# An antibody Fv against DsrE

The target was the sulfur reduction protein DsrE from an unclassified Candidatus Bathyarchaeota archaeon, and the sequence used may be one domain of it. The binding site was largely acidic, running from a strand through a helix to the loop beyond.

Target sequence: MHFLFIISNPRLLIHLLGIAQASKEREHEVTIFFNEESVKLLLDHSALRGLEADMLACVTACEYSGIQEKDFVDGARMTSLGEVITIMEEADRTLFLG

Starting Fv: VH: EVQLQESGPSLVKPSQTLSLTCSVTGDSVTNIGLSWIRKFPGNKLEYMGYIGKSGGTTYHPSLKSRISITRDTSKNQYYLQLNSVTTEDTATYYCASLYKYVWGAGTTVTVSS VL: DIVLTQSPATLSVTPGDSVSLSCRASQSVYKNLHWYQQKSHESPRLLIKYANQRMSGIPSRFSGSGSGTDFTLSINSVETEDFGMYFCQQFFENPPTFGGGTKLEIK

Predicted structure:
């Protein structure tokens, strides 16, 4: 199955990591969209160490916070809500953390 | 693995409705979303619209007044209808799952009297 | 809509040559730019996703680079099976849009 997690509250990172790992252990594909204040998590290489997921960041939130894509953990990229909405329509489950 | 194949008439007269079918194997139309894309003479590609796995549709604004994308879950097929065609609608038509990166081989439709 | 401009329109080369194909976006698409190959009478085949991620099964002579508005597909030592059309595509925002293509042909 393909799961999309949308995280807007960075305080829920521990919950995200637990659910994402359980999903990967069951051989699901995991995509995580970091929105609002959660985009700052993508600057923290140690907090996301070992996370196996496609990681997307809200462009608007990153621009508001002065965050550049070059500063992200490896494998993360910026995108728009337009792409995320289509991913939601293609995913089997979407979970909001936030 | 998902495979897509377009079918339909190769010739349509101006002002008529173009109707095409996209047949799906390897997955259900309820589990994937599907886009229609066309390639004009001269190789310009145009996204026409999308139908999601829930059945919701999104159409390119330039075509919204004359396009319809539907599906039949029992036949595992998608359909494109384009009303009131002109010679400018002559193109190769593709069905594609852009998020799975799978395209049909395309079917060429000529609009001519 | 985001306009993608590909250049050159045609590249005529001898097998063994190395080439670069250009795609320019009318506004930043960050890394949301994909490269397809389409040979005559075949379905488009995805070569590179998200600017630089080569798809499984695509030979290492293909590579992608760039971000923002300027993108390049490089083919080192072109082989005879590489001749055909190459398109860039963005899906940073709706609607998805495509470049006009570059035809890679034998000299």
């Amino acid at each position: 199955m393909h799961f999309l997690f949308i995280i807007s509250n960075p305080r829920l990172l521990i919950h995200l990591l637990g659910i994402a790992q359980a999903s990967k252990e069951r051989e699901h594909e995991v995509t995580i969209f970091f929105n609002e204040e959660s985009v700052k998590l993508l600057l923290d290489h140690s907090a996301l160490r070992g996370l196996e997921a496609d990681m997307l960041a809200c462009v608007t939130a990153c621009e508001y916070s002065g965050i550049q894509e070059k500063d992200f953990v490896d494998g993360a990229r910026m995108t728009s809500l337009g792409e995320v909405i289509t991913i939601m329509e293609e995913a089997d489950r979407t979970l909001f953390l936030g | 693995e998902v495979q897509l194949q377009e079918s339909g008439p190769s010739l349509v007269k101006p002002s008529q409705t173009l109707s095409l079918t996209c047949s799906v194997t390897g997955d259900s139309v309820t589990n994937i979303g599907l886009s229609w894309i066309r390639k004009f003479p001269g190789n310009k590609l145009e996204y026409m619209g999308y139908i999601g796995k829930s059945g919701g549709t999104t159409y390119h604004p330039s075509l919204k007044s004359r396009i319809s994308i539907t599906r039949d879950t029992s036949k595992n097929q998608y359909y494109l209808q384009l009303n009131s065609v002109t010679t400018e609608d002559t193109a190769t038509y593709y069905c594609a799952s852009l998020y799975k990166y799978v395209w049909g081989a395309g079917t060429t439709v000529t609009v001519s009297s | 809509d985001i306009v993608l401009t590909q250049s050159p329109a045609t590249l005529s080369v001898t097998p063994g040559d190395s080439v670069s194909l250009s795609c320019r976006a009318s506004q930043s698409v960050y890394k949301n730019l994909h490269w397809y190959q389409q040979k005559s009478h075949e379905s488009p085949r995805l070569l590179i996703k998200y600017a630089n991620q080569r798809m499984s099964g695509i030979p290492s002579r293909f590579s992608g680079s760039g971000s923002g508005t300027d993108f390049t597909l490089s083919i080192n030592s072109v082989e005879t099976e590489d001749f055909g059309m190459y398109f860039c595509q963005q899906f940073f925002e709706n609607p998805p849009t495509f470049g006009g293509g570059t035809k890679l042909e034998i000299k």

All structures and binding effects described here came from computation, not measurement. Numbering is sequential along each chain and follows no standard antibody scheme. Binder residues are marked VH or VL, and unmarked residues belong to the target.

At the start, the VH loops gathered around E89, E90 and D92 at the helix end, while the VL loops covered the strand from R77 to T79 and nearby V59, E63 and E69. Each variant was made from the running best and compared with it.

## CDR-H1, CDR-H2 and CDR-L3 along the helix

The first variant changed VH I to R at position 32 and VH G to V at position 56. The isoleucine had grazed E90, and the glycine had no lasting contact. The pair was predicted to be advantageous and became the running best. VH R32 formed a salt bridge with D92, replacing one from VH K53, and the VH S54 backbone gained a hydrogen bond to E89. VH V56 stayed off the target, making arginine the likelier contributor.

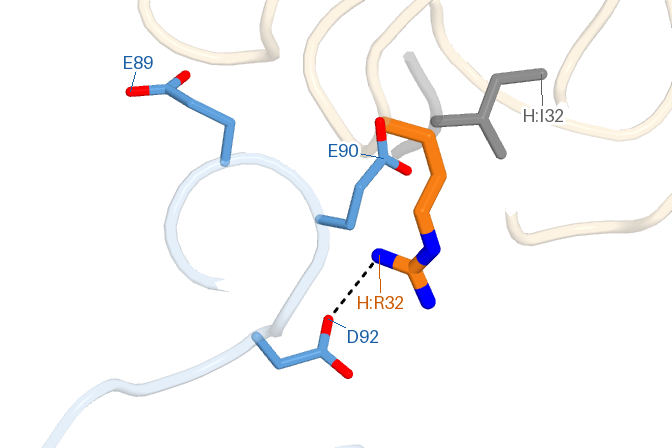
VH I to R at position 32 near E89, E90 and D92, with the old side chain gray, the new one orange and target residues blue. Here and below, any dashes link polar atoms that lie close in one sampled model; the discussion ignores those that don't recur across predictions.

Next came VH L to V at position 34, VL N to K at position 94 and VL P to L at position 96. Only the asparagine had reached the target, brushing G82. The model predicted an advantageous result, and all three mutations were carried forward. VL K94 hydrogen-bonded to T86, VH V34 skimmed E90, and VL L96 made no steady contact. Elsewhere, VH K100 paired with E29 and VL F91 settled against R77, while VL Y50 lost its hydrogen bonds to R77 and E83. Added positive charge may have suited the acidic surface, but no mutation was isolated.

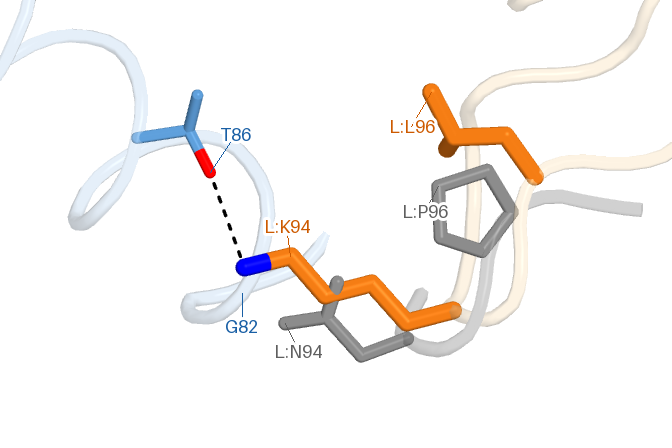
VL N to K at position 94 and P to L at position 96, with G82 and T86.

VH K to P at position 53 replaced a lysine that lay against E89, bonded to it through its own backbone, and hydrogen-bonded to the A91 backbone. This was predicted to be severely damaging, and no reliable pose emerged. Proline lacks both a backbone NH and lysine's long, charged side chain, so it probably could not sustain those bonds.

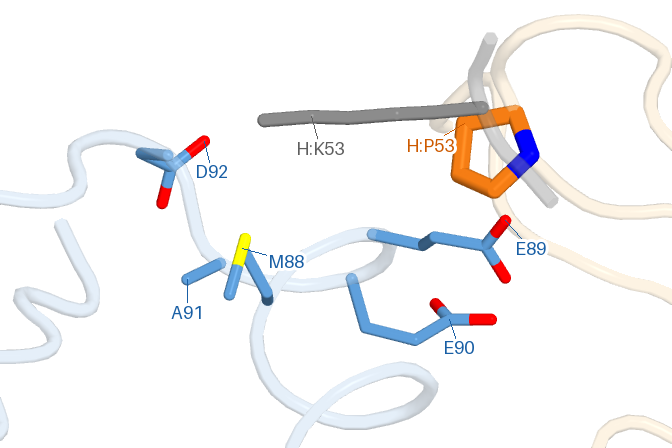
VH K to P at position 53 beside target residues M88 through D92.

Another variant combined VH K to N at position 53, VH Y to K at position 50 and VL F to H at position 91. Besides the lysine's contacts, these positions had supplied a tyrosine resting on T86, E89 and E90 and hydrogen-bonded to E90, and a phenylalanine against R77 and E83. The prediction was strongly damaging. Without a dependable pose, the loss could not be assigned to any one mutation.

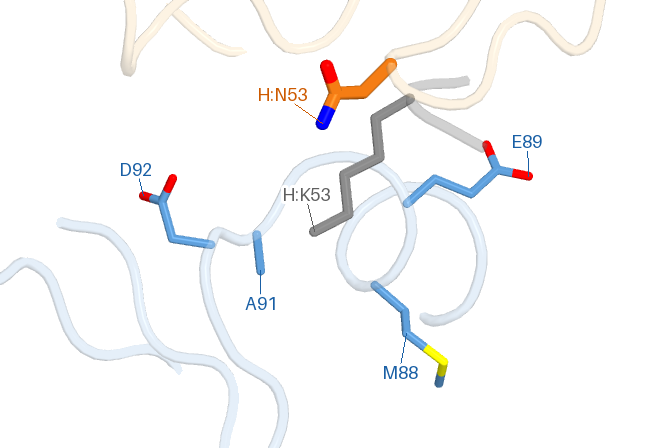
VH K to N at position 53, with M88, E89, A91 and D92.

VH S to F at position 54 altered a serine that hydrogen-bonded to E89 through both backbone and side chain. It was predicted to be highly damaging. The ring lay against E89, but the serine's bonds disappeared, as did the neighboring VH K53 backbone bond. Nonpolar contact was apparently a poor substitute for hydrogen bonding to this carboxylate.

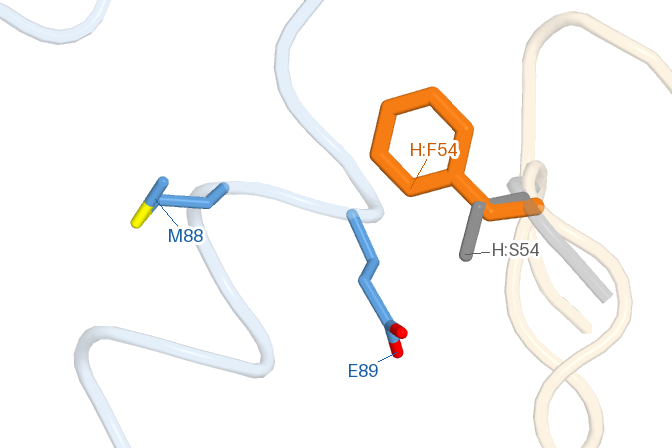
VH S to F at position 54 near M88 and E89.

## The CDR loops around E29, D92 and V59

Three basic residues changed together: VH R to F at position 32, VH K to R at position 100 and VL K to S at position 94. They had engaged, respectively, D92, H2 and E29, and T86. The combination was predicted to be damaging. VH F32 only brushed E90, and the other new residues made no lasting contact. Losing these polar links was the likely cost, and even the charge-preserving arginine failed to keep the E29 bridge.

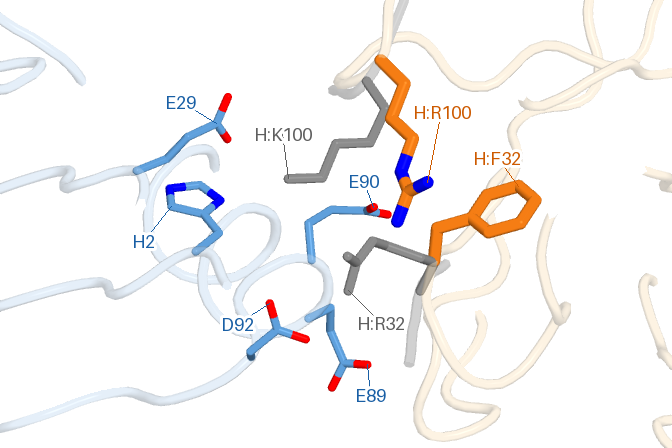
VH R to F at position 32 and K to R at position 100, with H2, E29, E89, E90 and D92.

The following variant carried VH R to H at position 32, G to N at position 33 and G to L at position 52. The arginine had paired with D92, the VH G33 backbone had bonded to E90, and VH G52 had grazed E89. A severely damaging effect was predicted, and the complex could not be modelled with confidence. Side chains at the glycine positions may have crowded the helix end, though the arginine was also gone.

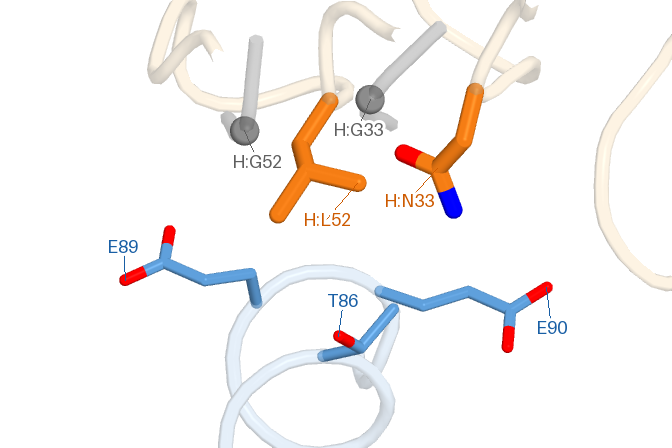
VH G to N at position 33 and G to L at position 52, near T86, E89 and E90.

VH G to R at position 55 and VH S to W at position 97 accompanied VL Y to F at position 30. The glycine had no steady contact, the serine skimmed E90, and the tyrosine lay against V59, E69 and M78. Together they were predicted to be very damaging. VL F30 kept those contacts, and neither new VH residue engaged the target. However, VH Y50 lost contact with E89 and VH Y99 with I87, suggesting that added bulk had disturbed the loops.

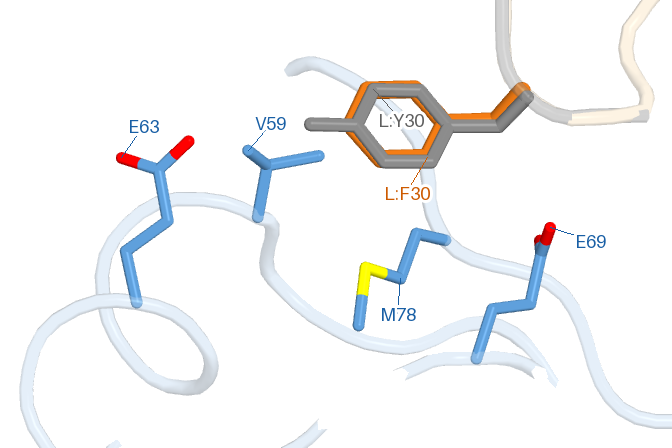
VL Y to F at position 30, with V59, E63, E69 and M78.

VH R to H at position 32 then returned with VH S to R at position 54 and VL K to H at position 31. The old residues had contacted D92, E89 and E69, respectively. This set was predicted to be heavily damaging and yielded no trustworthy pose. Histidine is usually uncharged, so it may have been a weak replacement beside acidic residues, and the serine's hydroxyl was lost too.

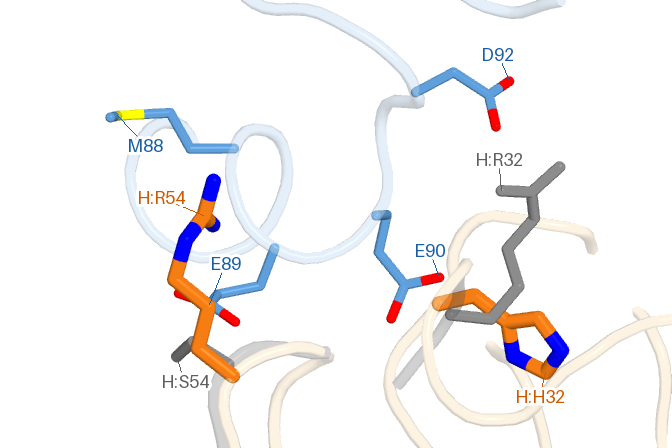
VH S to R at position 54 and R to H at position 32, overlaid on the earlier design's pose near M88, E89, E90 and D92.

VH R to F at position 32 and VL K to S at position 94 were retried as a pair, again altering the partners of D92 and T86. The predicted effect was damaging. Both links vanished, and VH K100, although unchanged, lost its bridge to E29. Mutating VH position 100 was therefore not necessary for a loss.

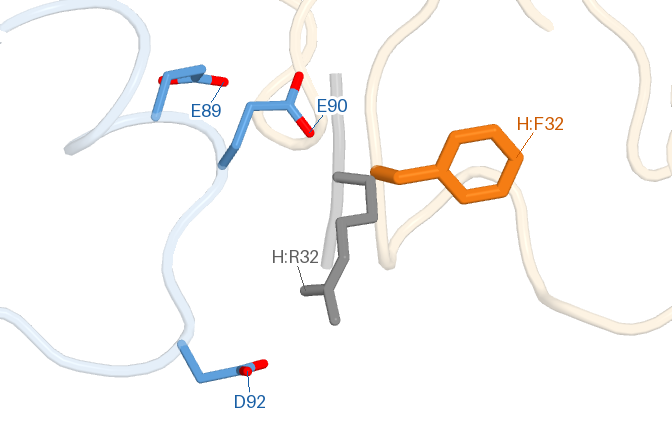
VH R to F at position 32 beside E89, E90 and D92.

## The central aromatics and their neighbors

VH Y to A at position 50 was paired with VL F to Y at position 91. The old rings had covered T86, E89 and E90, and R77 and E83, respectively. The variant was predicted to be severely damaging, with no credible pose. Alanine probably left a gap against the helix, though the added VL hydroxyl could also have contributed.

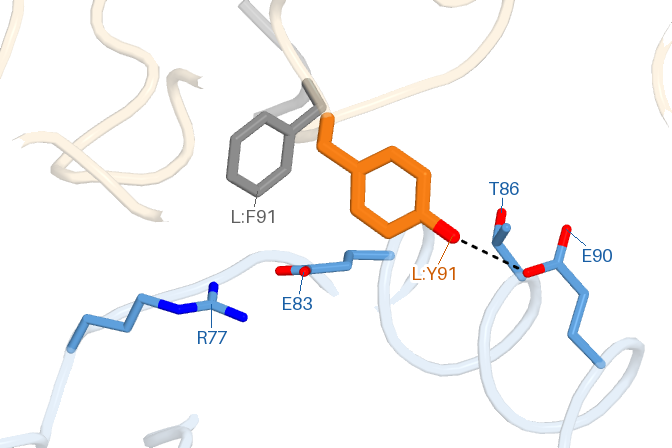
VL F to Y at position 91 among R77, E83, T86 and E90.

The same VH Y to A at position 50 next joined VL N to H at position 32 and VL F to Y at position 92. The asparagine had hydrogen-bonded to R77 and the M78 backbone. The phenylalanine had rested on V59, T79 and S80, with a backbone bond to S80. Again the prediction was strongly damaging, and the pose remained uncertain. The missing VH ring was a shared suspect, but the VL mutations could not be cleared.

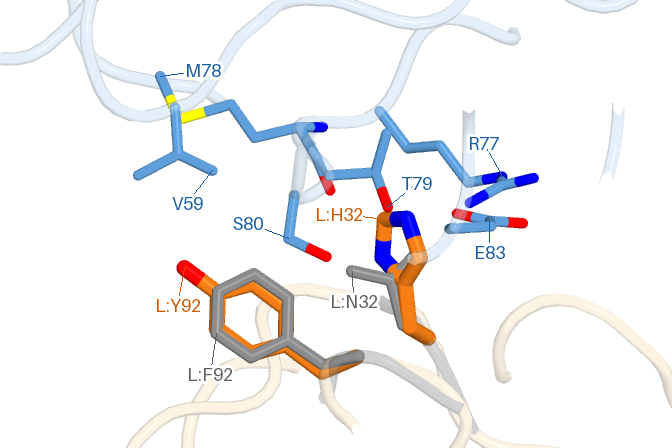
VL N to H at position 32 and F to Y at position 92, overlaid on the earlier design's pose with V59, R77 through S80, and E83.

VH V to H at position 34 came with VH Y to S at position 99. The valine had grazed E90, while the tyrosine spanned E83, T86, I87 and E90. These mutations were predicted to be highly damaging. VH S99 hydrogen-bonded to E90, but VH H34 made no steady contact and VH Y50 lost its packing against the helix. The new bond seemingly could not make up for so much lost aromatic contact.

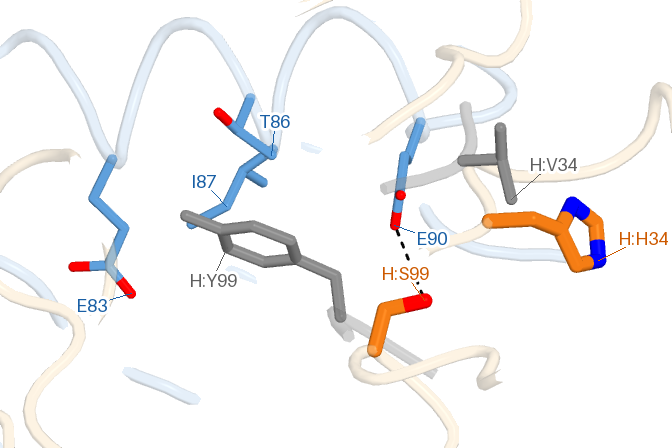
VH Y to S at position 99 and V to H at position 34, with E83, T86, I87 and E90.

VL F to D at position 91 alone replaced the ring against R77 and E83. It was predicted to be damaging. The aspartate sat close to the like-charged E83, and VL N32 lost its bond to the M78 backbone. Repulsion and lost packing probably outweighed the hydrogen bonds that VL N32 and VL Y50 gained.

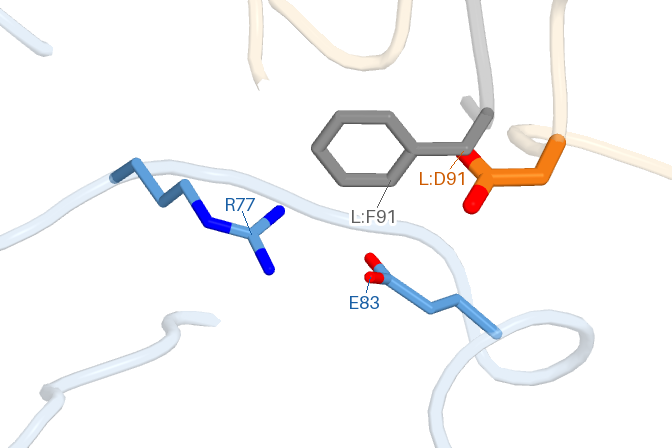
VL F to D at position 91 beside R77 and E83.

VH R to I at position 32 restored the starting residue in place of D92's salt-bridge partner. The reversion was predicted to be damaging. Isoleucine merely brushed E90, VH Y50 lost packing against E89 and E90, and VH K53 lost its backbone bond to E89. This isolated the arginine's benefit, which plausibly came from both charge pairing and steadying its neighbors.

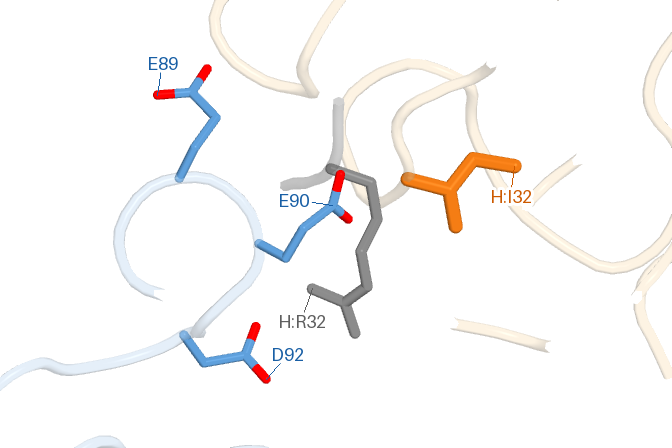
VH R to I at position 32 near E89, E90 and D92.

VH Y to F at position 50 and VL F to I at position 91 changed the ring bonded to E90 and the ring against R77 and E83. The model predicted a damaging effect. VH F50 kept its packing but could not hydrogen-bond, and VH G33 also lost its bond to E90. VL I91 touched E83 but no longer R77. Either mutation could have been responsible.

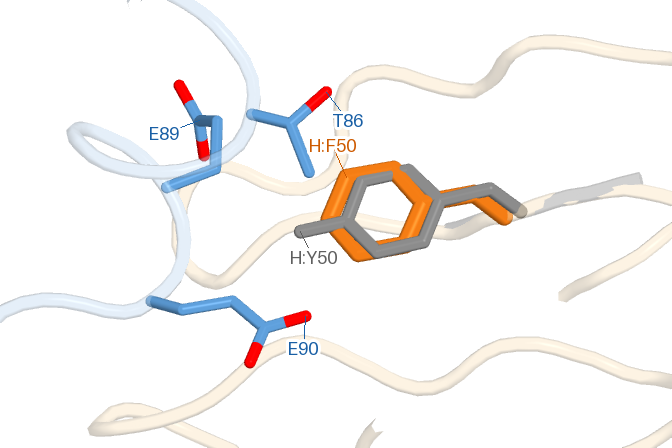
VH Y to F at position 50, with T86, E89 and E90.

## CDR-L2 and CDR-L1 beside the strand

VL Y to T at position 50 shortened a residue that lay against R77. This was predicted to be advantageous, and the variant became the running best. Threonine only grazed R77, so the contacts did not explain the gain. The tyrosine had already lost its hydrogen bonds, and its bulk may have been unhelpful.

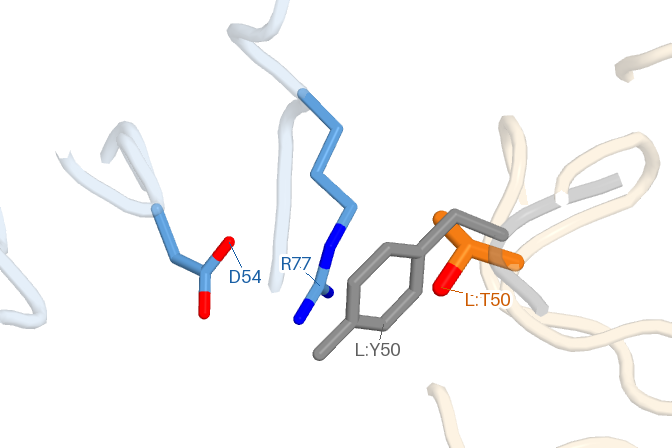
VL Y to T at position 50, with target residues D54 and R77.

VL K to A at position 31 and VL N to Y at position 32 changed the lysine against E69 and the asparagine bonded to R77 and the M78 backbone. They were predicted to be severely damaging, and no reliable complex was obtained. A large ring may not have fitted beside the strand, and alanine removed a charge near E69, but these effects were not separated.

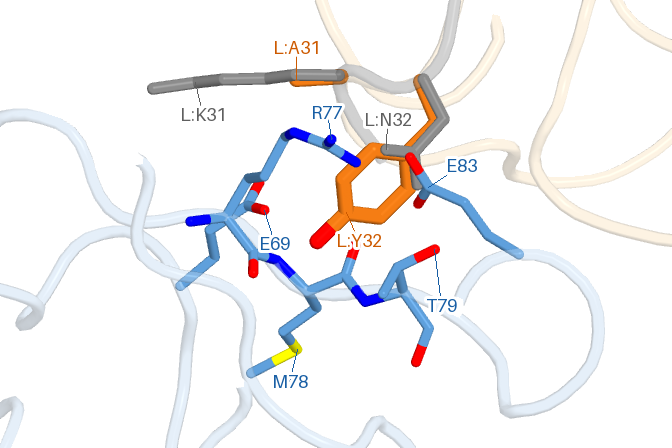
VL N to Y at position 32 and K to A at position 31, overlaid on the earlier design's pose with E69, R77, M78, T79 and E83.

## The interface as a whole

The overall best design carried VH R32, V34 and V56 with VL T50, K94 and L96. It was predicted to be strongly advantageous over the start, with a confidently modelled interface.

Final Fv: VH: EVQLQESGPSLVKPSQTLSLTCSVTGDSVTNRGVSWIRKFPGNKLEYMGYIGKSGVTTYHPSLKSRISITRDTSKNQYYLQLNSVTTEDTATYYCASLYKYVWGAGTTVTVSS VL: DIVLTQSPATLSVTPGDSVSLSCRASQSVYKNLHWYQQKSHESPRLLIKTANQRMSGIPSRFSGSGSGTDFTLSINSVETEDFGMYFCQQFFEKPLTFGGGTKLEIK

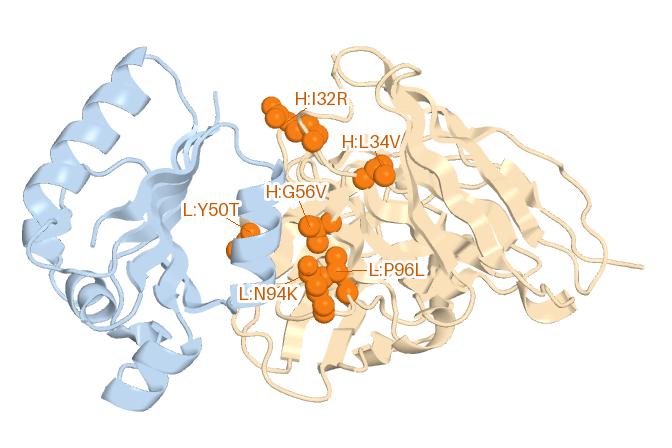
The whole final complex, with the target pale blue, the binder pale orange and side chains that differ from the start as orange spheres.

The predictions favored positive charge and hydrogen-bond donors at the acidic helix end: arginine at VH 32 for D92, lysine at VH 53 for E89 and the A91 backbone, and serine at VH 54 for E89. Single mutations supported each of these, and also favored phenylalanine over aspartate at VL 91 and threonine over tyrosine at VL 50.

On evidence from combined mutations, the predictions also favored tyrosines at VH 50 and 99 against the helix, glycines at VH 33 and 52, and lysine at VL 94 for T86. Around the strand, they favored keeping the aromatics VL Y30 and F92 against V59, lysine at VL 31 beside E69, and asparagine at VL 32 for R77 and the M78 backbone. They disfavored proline at VH 53, bulk at VH 54, negative charge beside E83, and stripping the central aromatic rings from the helix.